# A minibinder for a GmrSD C-terminal domain protein

The binder covers a largely nonpolar patch formed by two helices, an adjoining loop and an exposed strand edge on the target, a GmrSD restriction endonucleases C-terminal domain-containing protein.

Target sequence: MIWADPSCDTRKKVILSETKLAPETGARCALSGGRWFSEYDQVWVTAASSLDFDVDHMVPLAEAWDSGASAWTAARREAYANDQGTPTSLIAVSGSSNRSKSDKDPADWLPVDAFRCEYATAWVATKLRWQLPADPAERDALTHLAEVCPNATVTYEQVPQ

Starting binder: MARKIDFVFLLLLVMSGLGIDEEVLEHFEENKEEYEEYLRIREDAEGRSPREVFEERKRVVERMVEKYRRRRR

Predicted structure:
Amino acid sequence: MIWADPSCDTRKKVILSETKLAPETGARCALSGGRWFSEYDQVWVTAASSLDFDVDHMVPLAEAWDSGASAWTAARREAYANDQGTPTSLIAVSGSSNRSKSDKDPADWLPVDAFRCEYATAWVATKLRWQLPADPAERDALTHLAEVCPNATVTYEQVPQ
Amino acid sequence: MARKIDFVFLLLLVMSGLGIDEEVLEHFEENKEEYEEYLRIREDAEGRSPREVFEERKRVVERMVEKYRRRRR
Repeated sequence: MIWADPSCDTRKKVILSETKLAPETGARCALSGGRWFSEYDQVWVTAASSLDFDVDHMVPLAEAWDSGASAWTAARREAYANDQGTPTSLIAVSGSSNRSKSDKDPADWLPVDAFRCEYATAWVATKLRWQLPADPAERDALTHLAEVCPNATVTYEQVPQ
Repeated sequence: MARKIDFVFLLLLVMSGLGIDEEVLEHFEENKEEYEEYLRIREDAEGRSPREVFEERKRVVERMVEKYRRRRR
């Protein structure tokens, strides 16, 4: 029902899918209560304020644009923005960690140590899934992460062009 | 179909300068002899530092890439 509800946009659907304690859903998919765990900074969040809680594209829209999405159809860019087909695209995190990350790539920003391997593999999975290249600085940062993530795997399914 | 690949192996392919598209990834995963050699390095990590394991993995992947390029010329 929630997934078929037109009043529940992608942001709210991600929030509902990542909850650790389910919120109540009211009219027009209004959410109240609930608890989330922000992996970027390893803090618990209550849904008291939308300013303290964001849904982030792990590989930012601006990064995708700069890497080649500027040449895609509008439909493909929209599909990227709303990608709920994988856990590696969208993540609900604290507002403070999301503001710190901004549009940066792994060369310029990383989450706390506990999430770095998952973040690095999600970044790579997203770029493979959507056929987006990585620049040299980005590749260097990911390679350094690979040295400390010896047992990590990258899982992805390509989106056809 | 979802693909699952070792993170270190993938990054070593990228760092070697080989483009990674579906054909390249499929080749190395299906060429089990070479990939098994890579995986044995991981299993032989006991008594070695993580850096030593990474450097040996790097050498193996570089040889695999060189062999792949010779076959494709």

All structures and binding effects here are computed, with no experimental measurement behind them. Each variant is compared with the template, the best design so far. The binder has 73 residues, so any residue numbered above 100 belongs to the target.

## Variant 1

Swapping I to V at position 5, L to V at 11 and R to M at 42 is predicted to improve binding. V5 keeps the backbone hydrogen bond to target V154, and the smaller V11 still reaches L142, T143 and A146. M42 rests against P150, a nonpolar ring that arginine only grazed, while binder F7 and F54 gain contacts. The helices may sit more snugly, though no single swap can be credited. All three enter the template.

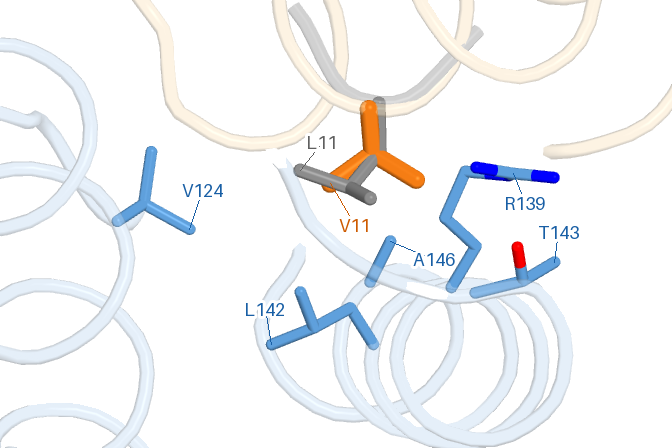
L to V at position 11 near target L142, T143 and A146, with the old side chain gray, the new one orange and target residues blue. Dashes in these pictures mark polar contacts in a single prediction; the discussion ignores those that don't recur across predictions.

## Variant 2

With H to A at position 27, Y to L at 38, M to R at 42 and D to N at 44, the design ranks lower. Only position 42 has steady target contact, and the restored arginine meets both P150 and N151. The contacts do not explain the decline.

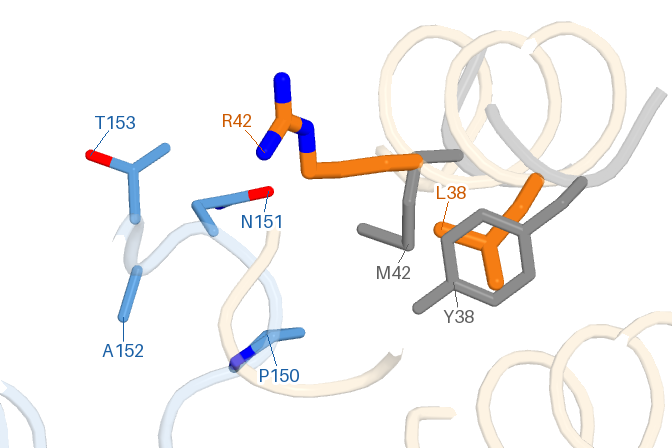
M to R at position 42 and Y to L at 38, with target P150 and N151.

## Variant 3

The swaps are K to R at position 4, D to S at 6, F to L at 7 and M to K at 15, and computed binding goes down. In the binder's first helix, leucine loses the ring's contacts with target A120, L145 and C149. R4 gains a hydrogen bond to T155 and K15 a salt bridge to D140, but such polar pairings compete with water and may add little.

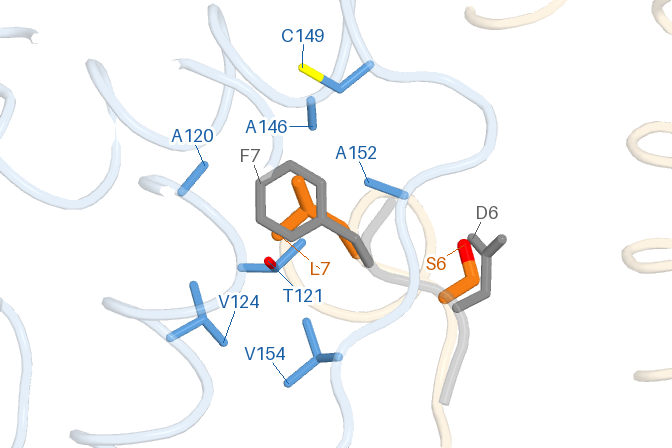
F to L at position 7 and D to S at 6, with target A120, C149 and A152.

## Variant 4

M to R at position 1 with F to D at 7 makes a far poorer predicted binder. No reliable bound arrangement emerges. The template's F7 fills a pocket lined by target residues including V124, A146 and V154, where burying a negative charge is probably costly.

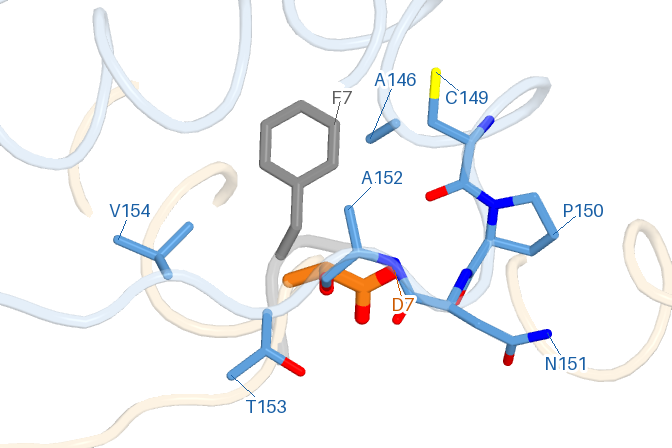
F to D at position 7, with target A146, A152 and V154.

## Variant 5

Computed binding falls sharply with M to K at position 1, A to K at 2, F to V at 7 and R to I at 57. The binder cannot be placed with confidence. Valine may be too short for the pocket, and isoleucine cannot replace the hydrogen bond from R57 to the backbone of target P150.

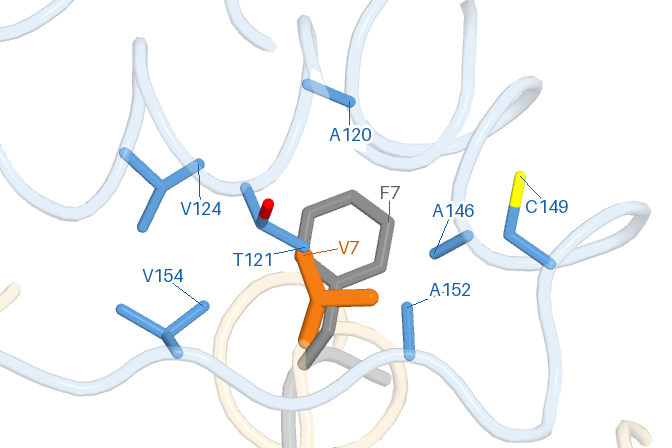
F to V at position 7, with target V124, A146 and V154.

## Variant 6

Combining D to P at position 6, L to A at 10, V to F at 11 and M to A at 15 is predicted to impair binding severely. F11 reaches target R139 but loses A146. The binder shifts, taking V8 off P150 and I20 off L128. A bulky ring between two shortened side chains plausibly spoils the fit of the first helix, and proline may strain the strand before it.

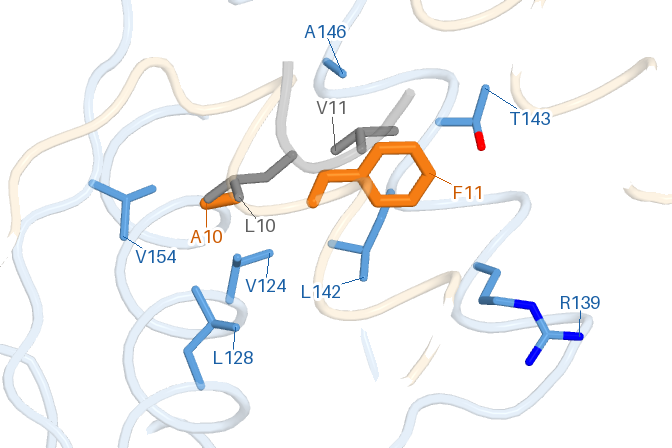
V to F at position 11 and L to A at 10, with target R139, A146 and V154.

## Variant 7

After K to R at position 4, V to M at 14 and P to F at 50, the design is predicted to bind more weakly. R4 adds a hydrogen bond to target T153, M14 reaches L142, and F50 lies against E147 and P150. However, M42 leaves P150 and F54 leaves A146, so the new ring may be displacing its neighbours.

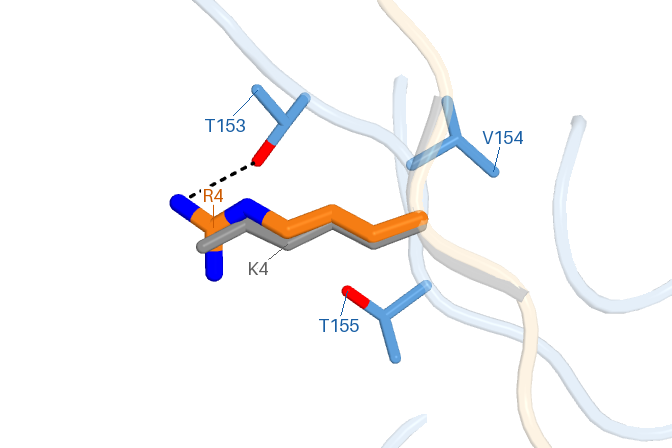
K to R at position 4, with target T153, V154 and T155.

## Variant 8

G to D at position 17 plus R to F at 57 ranks far lower. The modelled placement becomes unreliable. Phenylalanine cannot donate arginine's hydrogen bond to target P150. G17 has no steady target contact, but its loop may need glycine's flexibility, so either swap could be responsible.

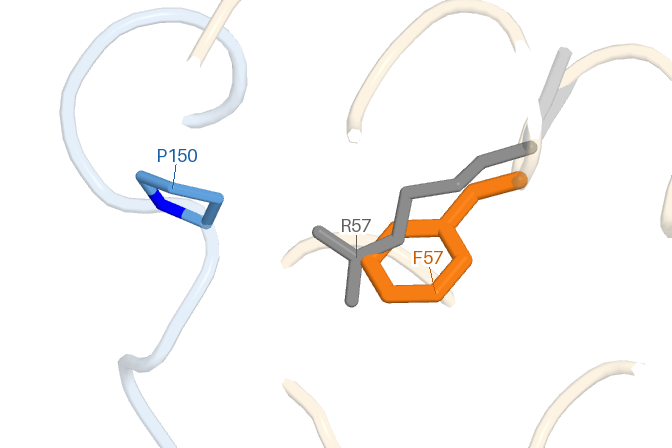
R to F at position 57, with target P150.

## Variant 9

Swapping M to H at position 1 and D to V at 6 lowers computed binding. The backbone hydrogen bond from position 1 to target E157 disappears, which may contribute. V6 stays at the fringe, as aspartate did, so its nonpolar surface probably earns little.

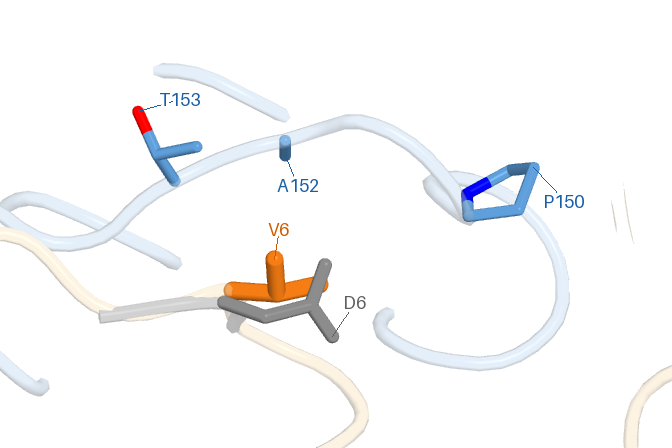
D to V at position 6, with target P150, A152 and T153.

## Variant 10

This variant has R to M at position 3, K to A at 4, V to S at 11 and F to Y at 54, and is a much poorer predicted binder. M3 preserves the backbone pairing with target Y156, but A4 only brushes T153. Polar S11 loses L142 and A146, and Y54 also loses A146. Strand pairing apparently cannot make up for thinner side-chain packing.

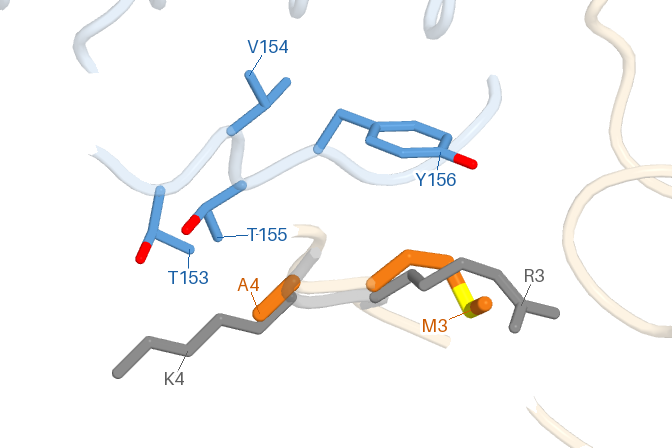
R to M at position 3 and K to A at 4, with target T153 through Y156.

## Variant 11

A to I at position 2 and F to L at 7 leave computed binding about level. I2 now leans on target E157. L7 touches less of the pocket than phenylalanine but keeps the backbone hydrogen bond to A152, and binder L10 gains V124. Gains and losses may cancel, and the template is unchanged.

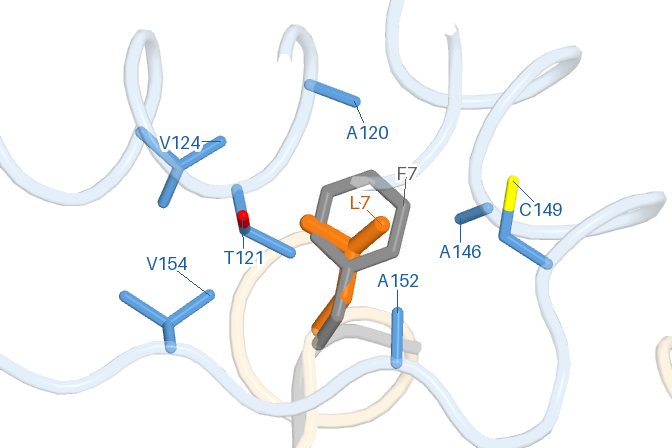
F to L at position 7, with target T121, V124 and A152.

## Variant 12

The design ranks far lower with A to R at position 2, F to W at 7, L to I at 25 and F to R at 54. No dependable complex is predicted. Tryptophan may overfill the pocket, while R54 removes a ring that lay against target A146 and E147.

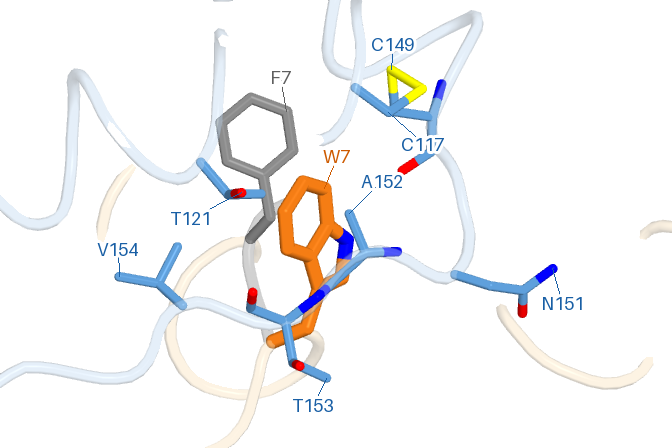
F to W at position 7, overlaid on the template's pose, with target T121, C149 and V154.

## Variant 13

With K to R at position 4, F to L at 7, V to M at 14 and V to I at 65, computed binding goes up. R4 stays against target T153, and L7 holds most of the pocket, here including A120. The longer M14 reaches V124 and makes a backbone hydrogen bond to R139. L10 also gains V124, while I65 has no steady contact.

Fuller nonpolar cover of V124 may explain the gain. The first three swaps each appeared in lower-ranked variants, so the accompanying swaps seem to matter. All four are carried forward.

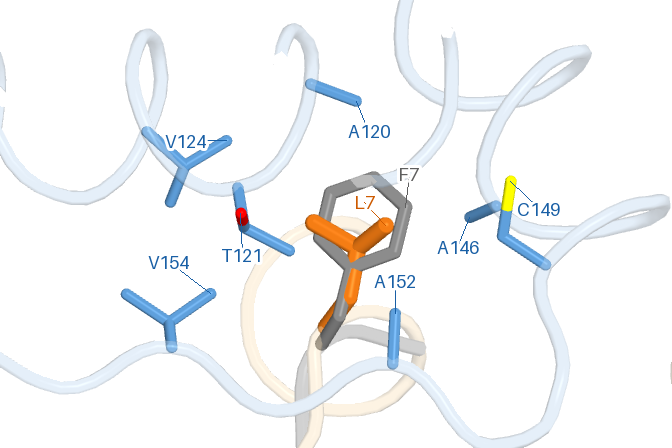
F to L at position 7, with target A120, V124 and V154.

## Variant 14

L to F at position 10 with F to K at 54 is predicted to weaken binding greatly. Where the binder sits becomes uncertain. The template's L10 fits among target V124, L128 and V154, where a rigid ring may crowd, and lysine lacks the flat face that F54 lays on T143 and E147.

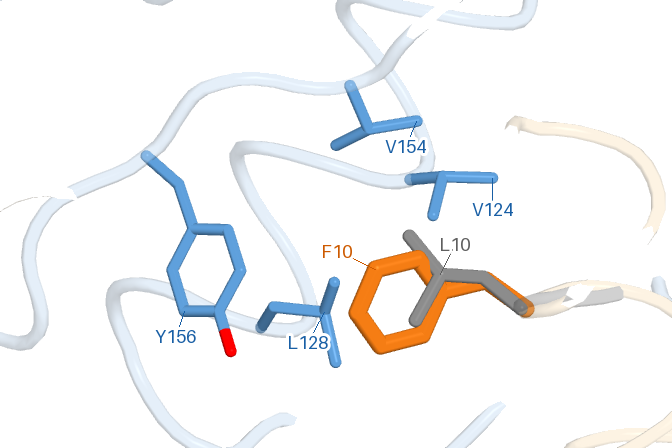
L to F at position 10, with target V124, L128 and V154.

## Variant 15

Swapping R to V at position 4, E to D at 22 and F to L at 54 sends computed binding steeply down. V4 trades target T153 for T155, L54 loses T143, and L7 slips off A120. Position 22 remains peripheral. The shorter side chains at 4 and 54 are plausible causes, though neither is tested alone.

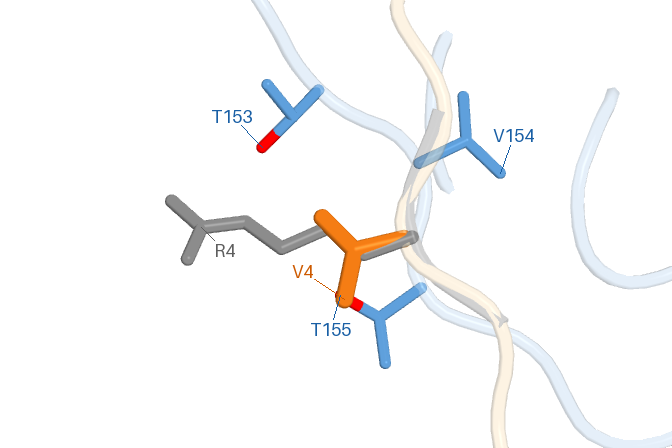
R to V at position 4, with target T153 and T155.

## Variant 16

A to I at position 2 and I to V at 20 give a design predicted to bind more tightly. I2 rests on target E157, which alanine only skimmed, and V20 keeps L128, although M14 loses its hydrogen bond to R139. The extra packing may help, but I2 brought no net gain alongside a different swap in variant 11. Both swaps join the template.

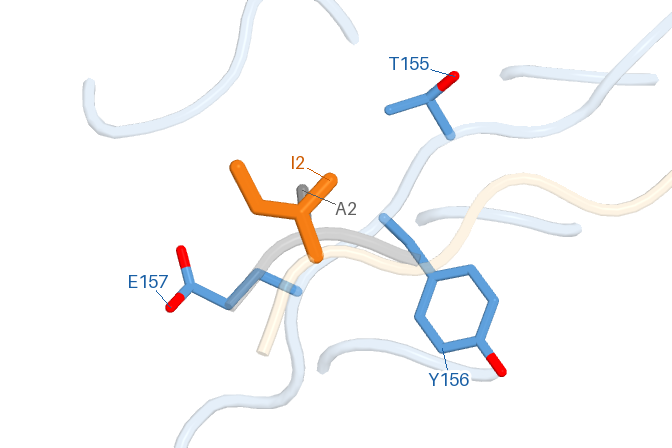
A to I at position 2, with target Y156 and E157.

## Variant 17

M to K at position 15 and P to F at 50 are predicted to impair binding heavily. No trustworthy placement is found. Lysine puts a positive charge where methionine lay against target R139, and F50 may disturb the fourth helix. The template stands.

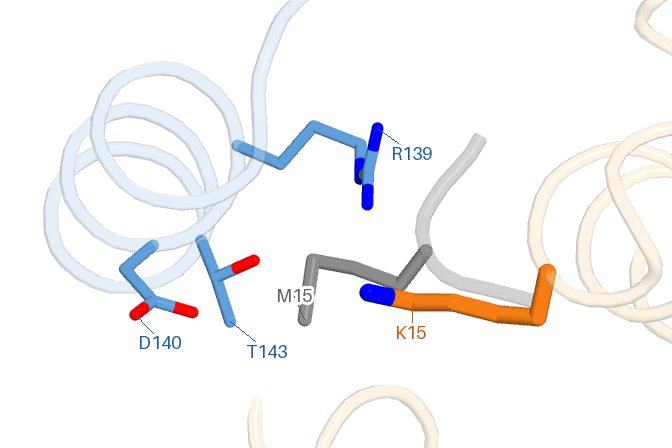
M to K at position 15, overlaid on the template's pose, with target R139, D140 and T143.

## The final design and what this target wants

Variant 16 is the best overall, ranking far above the start with a confidently modelled interface.

Final sequence: MIRRVDLVFLVLLMMSGLGVDEEVLEHFEENKEEYEEYLRIMEDAEGRSPREVFEERKRVVERMIEKYRRRRR

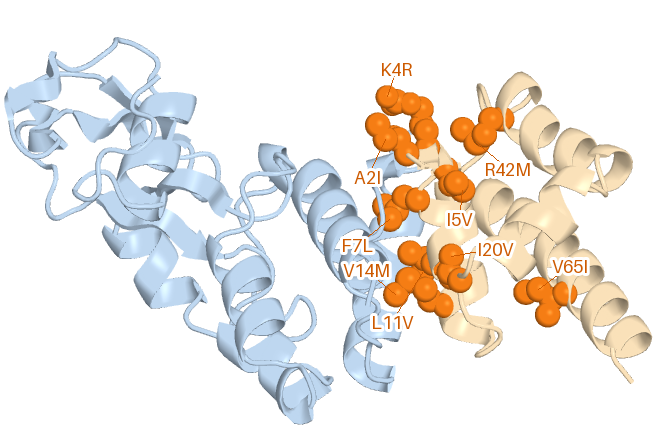
The final complex, with the target pale blue, the binder pale orange and side chains changed from the start as orange spheres.

The predictions favor a short binder strand whose positions 3 and 5 pair through the backbone with target Y156 and V154. Alongside, position 2 accepts isoleucine, and position 4 suits a long polar residue, with the final R4 hydrogen bonding to T155.

The first helix carries the nonpolar core: leucine or phenylalanine in the pocket at 7, leucine at 10, compact valine at 11, and methionines at 14 and 15. Around it, V20 covers target L128, M42 meets P150, F54 lies on T143 and E147, and R57 donates a hydrogen bond to the P150 backbone.

The predictions disfavor aspartate, valine or tryptophan at 7, rings at 10, 11 or 50, serine at 11, lysine at 15, and replacing F54 or R57. Because every variant combines swaps, these single-position preferences remain inferences.